# Side-chain substitutions in a minibinder for SepF

The target is the cell division protein SepF from Synechococcus: MIFCFLPPELLILHCSKHADAFIAGAAIREQKSVLINTQAMEPKAAQRLLDFVAGAVHALSGNALRISADCFLFTPYQVLVDLMPSDELDFVHT

The starting design is a 65-residue minibinder: METIKEIYEKRSEELLKKRAEKEPEVAKKAAESLKYFAERADEGDEDALEFLEFLYEFLKDVLAQ

The site on SepF is mostly helical. It combines hydrophobic side chains (F22, L49, F52, L60) and small residues (A54, G55, A56, A59) with polar and charged groups (H18, R29, R48, D51, H58). The binder meets it mainly with its second and third helices.

Nothing here is measured in an experiment: all structures and binding effects are computed predictions. Every substitution is in the binder, and each mutant is compared with the parent sequence, meaning the best design so far.

## Around the target's G55, A59 and R29

What does S to F at position 33 do? The modelled interaction gets weaker. In helix 2, the serine only grazes the target's G55 and T94, whereas phenylalanine lies against A54, G55 and H58. The binder's L55 gains contact with the target's G55, but its K29 loses the target's H58, which may offset the new packing.

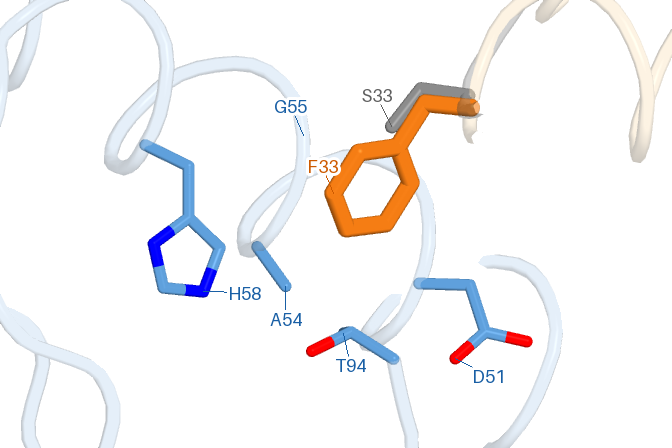
S to F at position 33, with the old side chain in gray, the new one in orange, and the target's D51, A54, G55, H58 and T94 in blue. These views use one predicted model apiece and draw its polar contacts as dashes; the text follows the consensus of the predictions, so the two can differ.

What if S to F at position 33 comes with L to F at position 63? This pair is predicted to improve binding, and the mutant becomes the parent sequence. The binder's F33 covers the target's D51, A54, G55 and H58, while F63 in helix 3 rests on the target's A59, which leucine hardly reaches. Only position 63 differs from the previous mutant, so that substitution makes the difference when F33 is present, perhaps because the larger ring closes a gap.

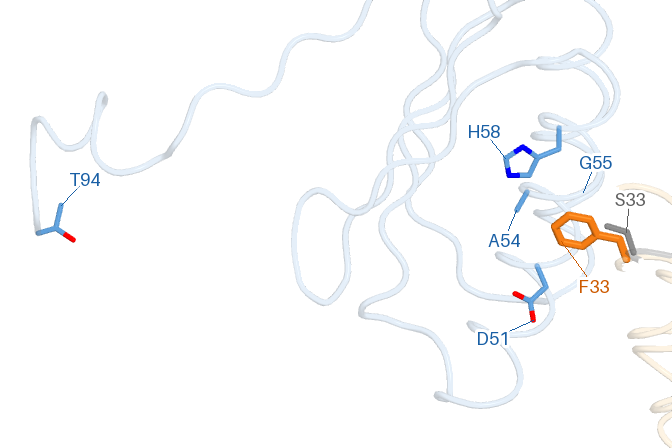
S to F at position 33 in the double mutant, beside the target's D51, A54, G55, H58 and T94.

How does D to S at position 61 fare? Predicted affinity is lower. A salt bridge to the target's R29 gives way to a hydrogen bond, and the binder's V62 loses contact with that arginine. A neutral hydroxyl is probably a poorer partner for the positive charge than a carboxylate.

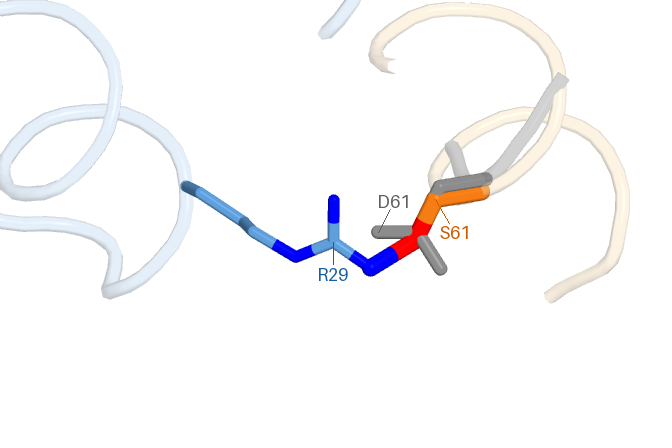
D to S at position 61, next to the target's R29.

What follows from Y to R at position 36 with V to L at position 62? The mutant comes out far behind in the prediction. Tyrosine lies against the target's D51 and hydrogen-bonds to it; arginine, despite its complementary charge, finds no lasting partner. Position 62 keeps the target's L60 but trades R29 for A59, which the binder's F63 no longer contacts. A new salt bridge from the binder's D47 to the target's R48 does not compensate, and either substitution could be responsible.

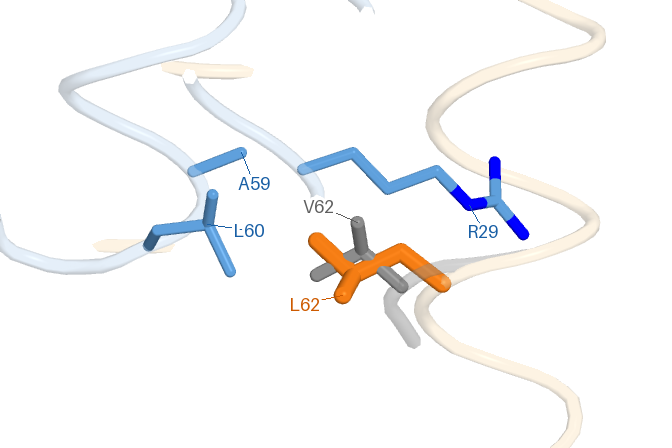
V to L at position 62, among the target's R29, A59 and L60.

And F to M at position 58 with V to L at position 62? The modelled interaction gets much weaker, and the binder cannot be placed reliably. In the parent sequence, F58 spans the target's R29, A56 and L60, with V62 also touching R29 and L60. Losing the broad ring may undo this cluster, but the leucine is shared with the previous mutant and could also be the cause.

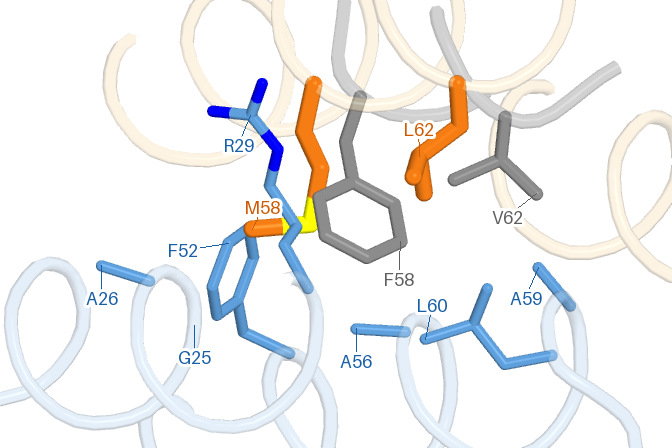
F to M at position 58 and V to L at position 62, near target residues including R29, A56, A59 and L60.

## The target's F22 and F52, and the edges of the site

What comes of D to T at position 47 with F to I at position 54? Together they are predicted to impair binding greatly. Position 47 moves from the target's H18 to R48, without a charge to pair with it. Isoleucine still touches the target's F22 and F52, while the binder's V62 loses the target's R29. A branched side chain may fit those aromatic neighbours less well than a ring, though the two effects cannot be separated.

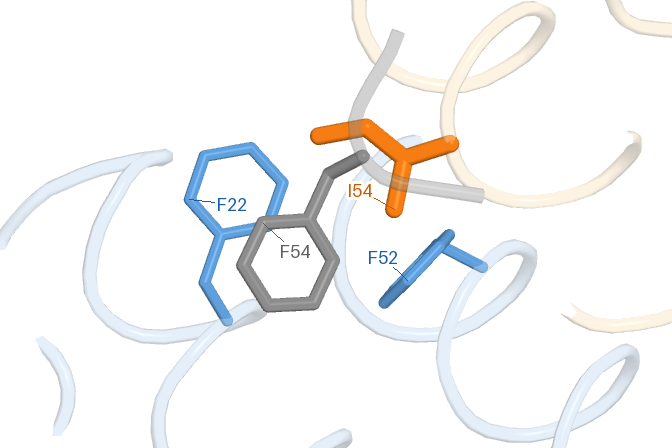
F to I at position 54, against the target's F22 and F52.

How about E to D at position 23 with F to Y at position 54? The mutant comes out ahead in the prediction, and both substitutions are carried forward. Either acid in the binder's loop only brushes the target's S61, and tyrosine sits against the target's F22 and F52 as phenylalanine does. These contacts explain neither the gain nor which substitution supplies it.

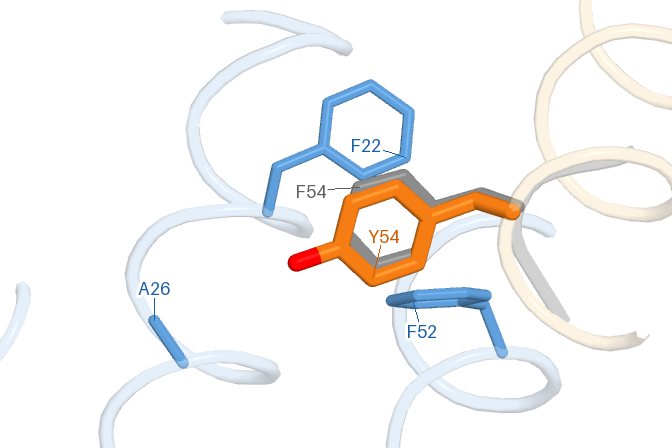
F to Y at position 54, with the target's F22, A26 and F52.

What happens with E to V at position 50 and F to K at position 51? Predicted affinity is far lower, and no dependable arrangement of the complex emerges. In the parent sequence, E50 hydrogen-bonds to the target's H18, and F51 nestles among the target's H18, A21, F22, R48, L49 and F52. Valine cannot make that bond, and lysine would bring a positive charge into a largely hydrophobic pocket beside an arginine. Both plausibly contribute.

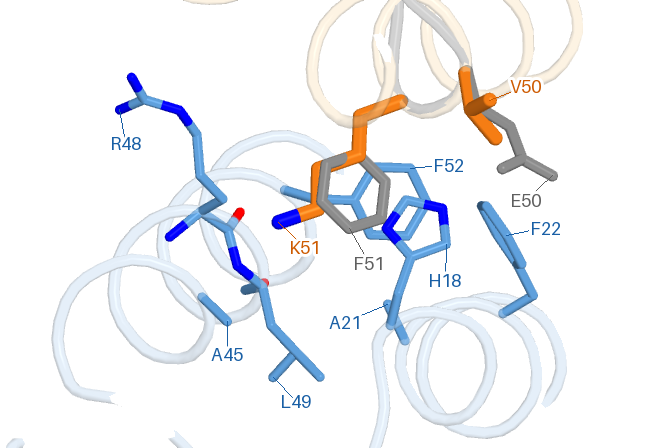
E to V at position 50 and F to K at position 51, overlaid on the parent sequence's pose near the target's H18, F22, R48 and F52.

Where does V to R at position 26 with D to E at position 47 land? It falls far behind in the prediction. Valine rests on the target's A59, whereas arginine hydrogen-bonds to that residue's backbone and to the target's S61. Glutamate keeps the target's H18 and adds a salt bridge to R48. Although the binder's F58 and D61 also gain packing, its L55 loses the target's F52 and its V62 loses the target's R29. The new polar bonds may not repay the disturbed packing.

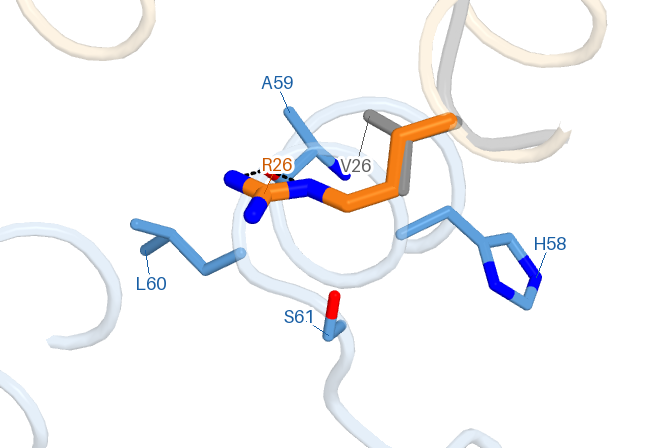
V to R at position 26, beside the target's H58, A59, L60 and S61.

## Along the target's R48 to H58

What is the effect of F to M at position 33? It is predicted to impair binding severely. The ring lies over the target's A54, G55 and H58, while methionine reaches D51 and G55. Alanine and glycine leave a shallow surface on a helix, which a flat ring probably covers better than a narrow, flexible chain.

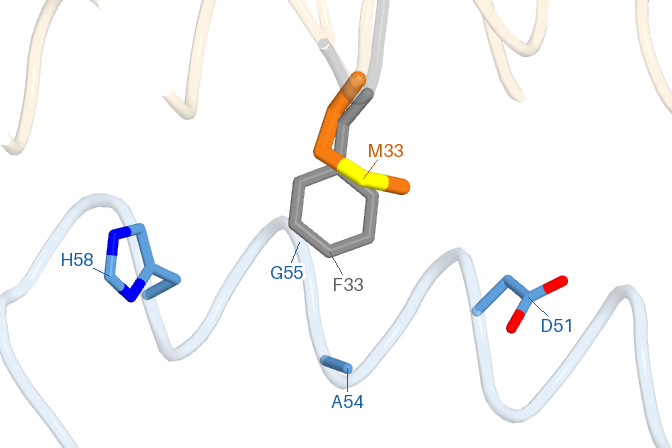
F to M at position 33, over the target's D51, A54, G55 and H58.

What about D to E at position 47 with F to M at position 51? Predicted affinity is about the same, so the parent sequence stays. Glutamate again adds a salt bridge to the target's R48. Methionine keeps the ring's partners except the target's A21, and the binder's L55 loses the target's F52. The substitutions may each be neutral, or they may cancel. This tolerance of E47 hints that R26 is the costlier change in the earlier pairing.

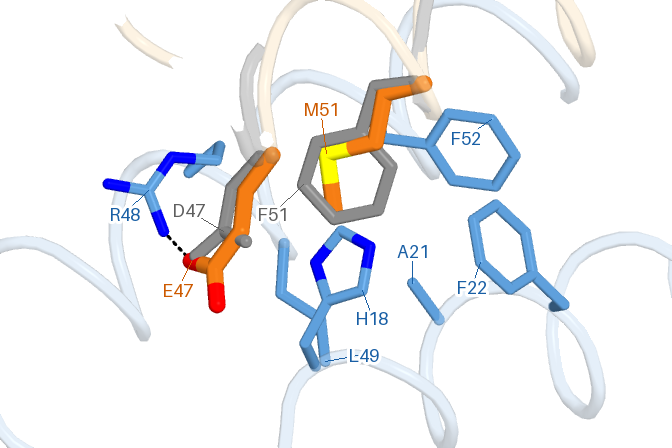
F to M at position 51 and D to E at position 47, with the target's H18, A21, F22, R48, L49 and F52.

How does Y to H at position 54 compare? The modelled interaction gets stronger, and this mutant becomes the parent sequence. Histidine keeps tyrosine's contacts with the target's F22 and F52, and the binder's D47 now leans on the target's R48. A smaller ring may let this region settle more closely while preserving aromatic packing.

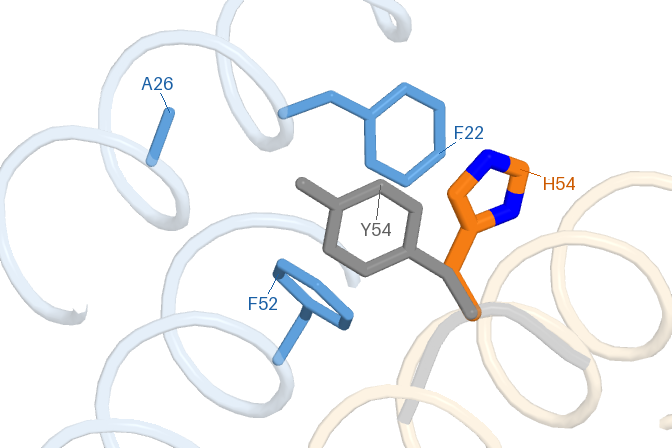
Y to H at position 54, near the target's F22, A26 and F52.

What results from V to E at position 26 with F to M at position 33? Predicted affinity is much lower. Glutamate retains valine's contact with the target's A59, but methionine only skims the target's D51 and G55 and leaves A54. The binder's Y36 loses its hold on the target's D51, and its D45 no longer presses against the target's R48. Since M33 alone is costly, it may be explanation enough, leaving the glutamate's effect unknown.

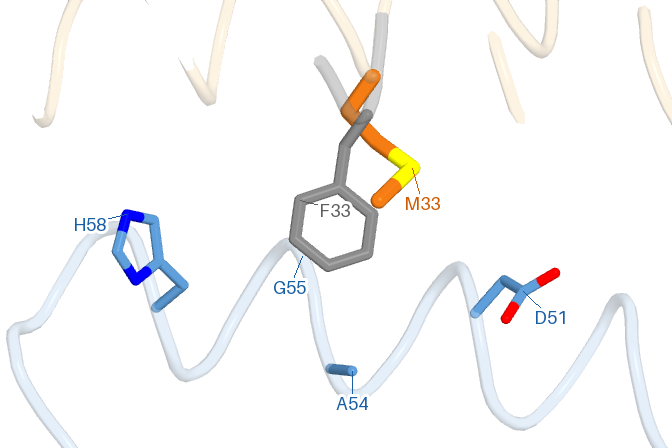
F to M at position 33 in the double mutant, with the target's D51, A54, G55 and H58.

And E to T at position 50 with L to W at position 55? The pair is predicted to impair binding sharply, leaving the binder's placement uncertain. In the parent sequence, E50 bonds to the target's H18 and touches F22, while L55 fits against the target's F52 and G55. Threonine may be too short, tryptophan too bulky, or both.

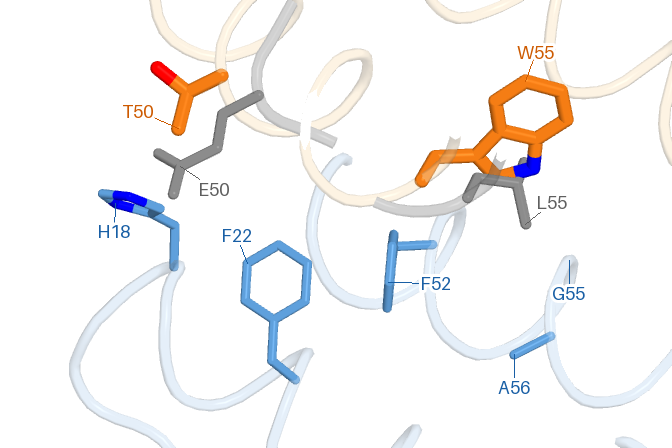
L to W at position 55 and E to T at position 50, near the target's H18, F22, F52, G55 and A56.

## The binder's second helix and the surface around the target's F52

What does E to N at position 25 do? The modelled interaction is essentially unchanged, and the substitution is not kept. Glutamate scarcely reaches the target's H58 and asparagine has no consistent partner, which suggests a peripheral position.

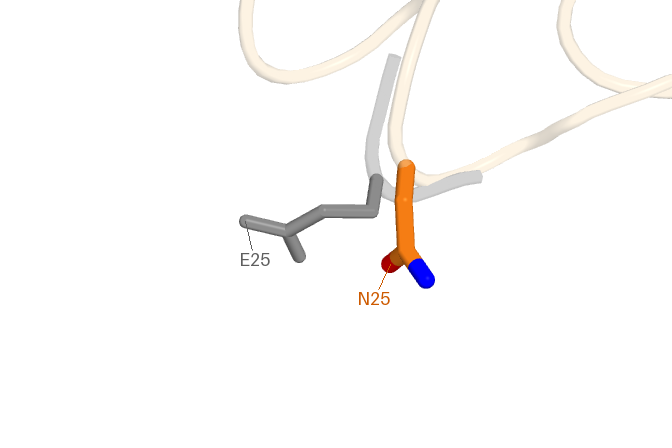
E to N at position 25, with no target residue close enough to be drawn.

How does F to I at position 37 turn out? The mutant comes out far behind in the prediction. Phenylalanine spans the target's D51 and F52, but isoleucine reaches only D51. That target aspartate also loses its contact with the binder's F33 and its hydrogen bond to the binder's Y36, so the ring seems to support its neighbours too.

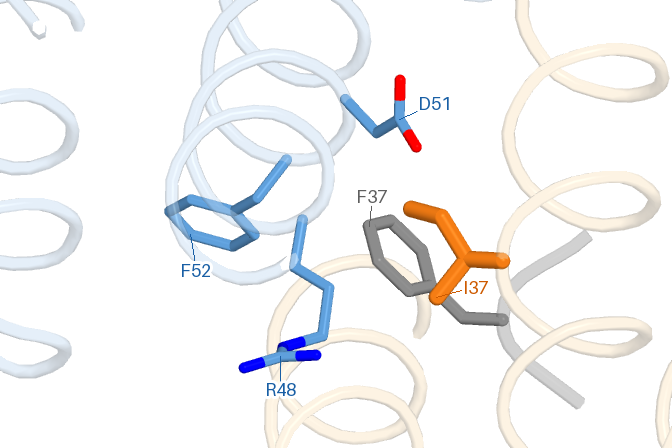
F to I at position 37, beside the target's R48, D51 and F52.

What about F to K at position 37? The modelled interaction gets far weaker, with no trustworthy bound structure. Lysine could in principle pair with the target's D51, but it offers no ring for the target's F52 and may be repelled by the target's R48.

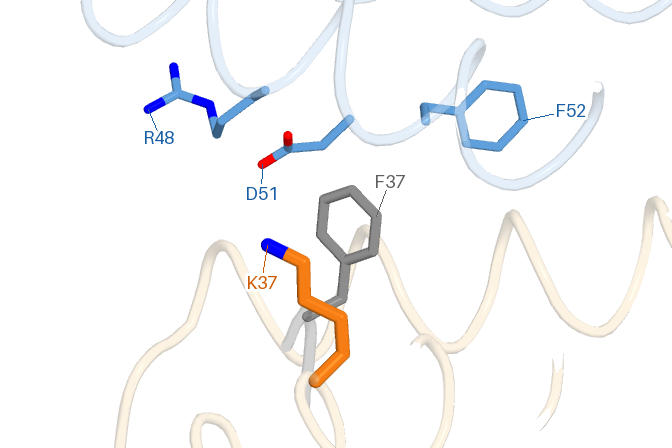
F to K at position 37, near the target's R48, D51 and F52.

What comes of F to L at position 51? The mutant is roughly level in the prediction, and phenylalanine stays. Leucine keeps the target's H18, F22, R48 and F52 while giving up A21 and L49. Together with the methionine mutant, this suggests that the pocket needs hydrophobic bulk more than an aromatic ring.

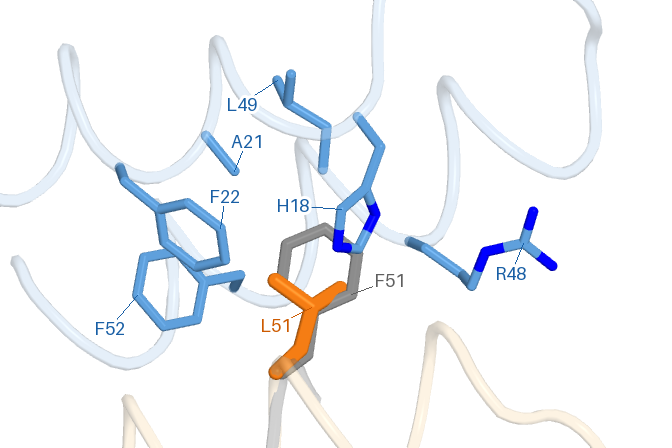
F to L at position 51, among the target's H18, A21, F22, R48, L49 and F52.

## The whole interface

Which design is best overall? It carries E to D at position 23, S to F at position 33, F to H at position 54 (by way of tyrosine) and L to F at position 63. It comes out far ahead of the starting design in the prediction, and its interface is modelled with confidence.

Its sequence is: METIKEIYEKRSEELLKKRAEKDPEVAKKAAEFLKYFAERADEGDEDALEFLEHLYEFLKDVFAQ

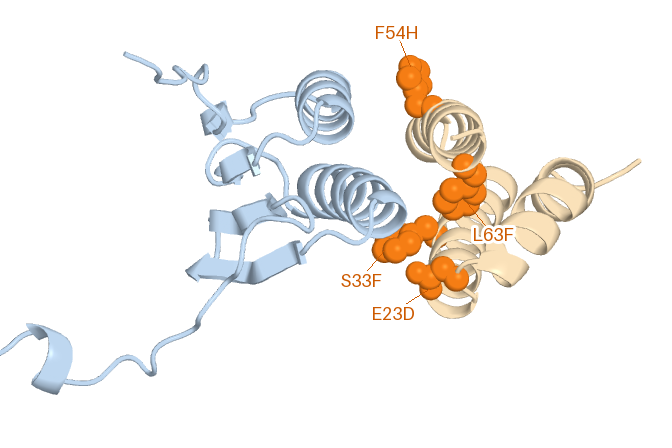
The whole final complex, with the target in pale blue, the binder in pale orange, and side chains that differ from the start as orange spheres.

What does SepF want from a binder? On the binder's helix 2, the predictions favor phenylalanine at position 33, over the target's A54 and G55, and at position 37, against the target's D51 and F52. F33 beats the original serine only in the company of the binder's F63, which reaches the target's A59. On helix 3, they favor a sizeable hydrophobic side chain at position 51, a ring at position 54 against the target's F22 and F52 (histidine is the best of those tried), and aspartate at position 61 to pair with the target's R29.

The predictions also support keeping the binder's V26, Y36, E50, L55, F58 and V62, though less firmly, because these are changed only in pairs. They argue against giving up the rings at positions 33 and 37, removing the charge at position 61, or placing lysine at position 37 and probably position 51. They give no reason to add hydrogen bonds or salt bridges at the expense of existing packing.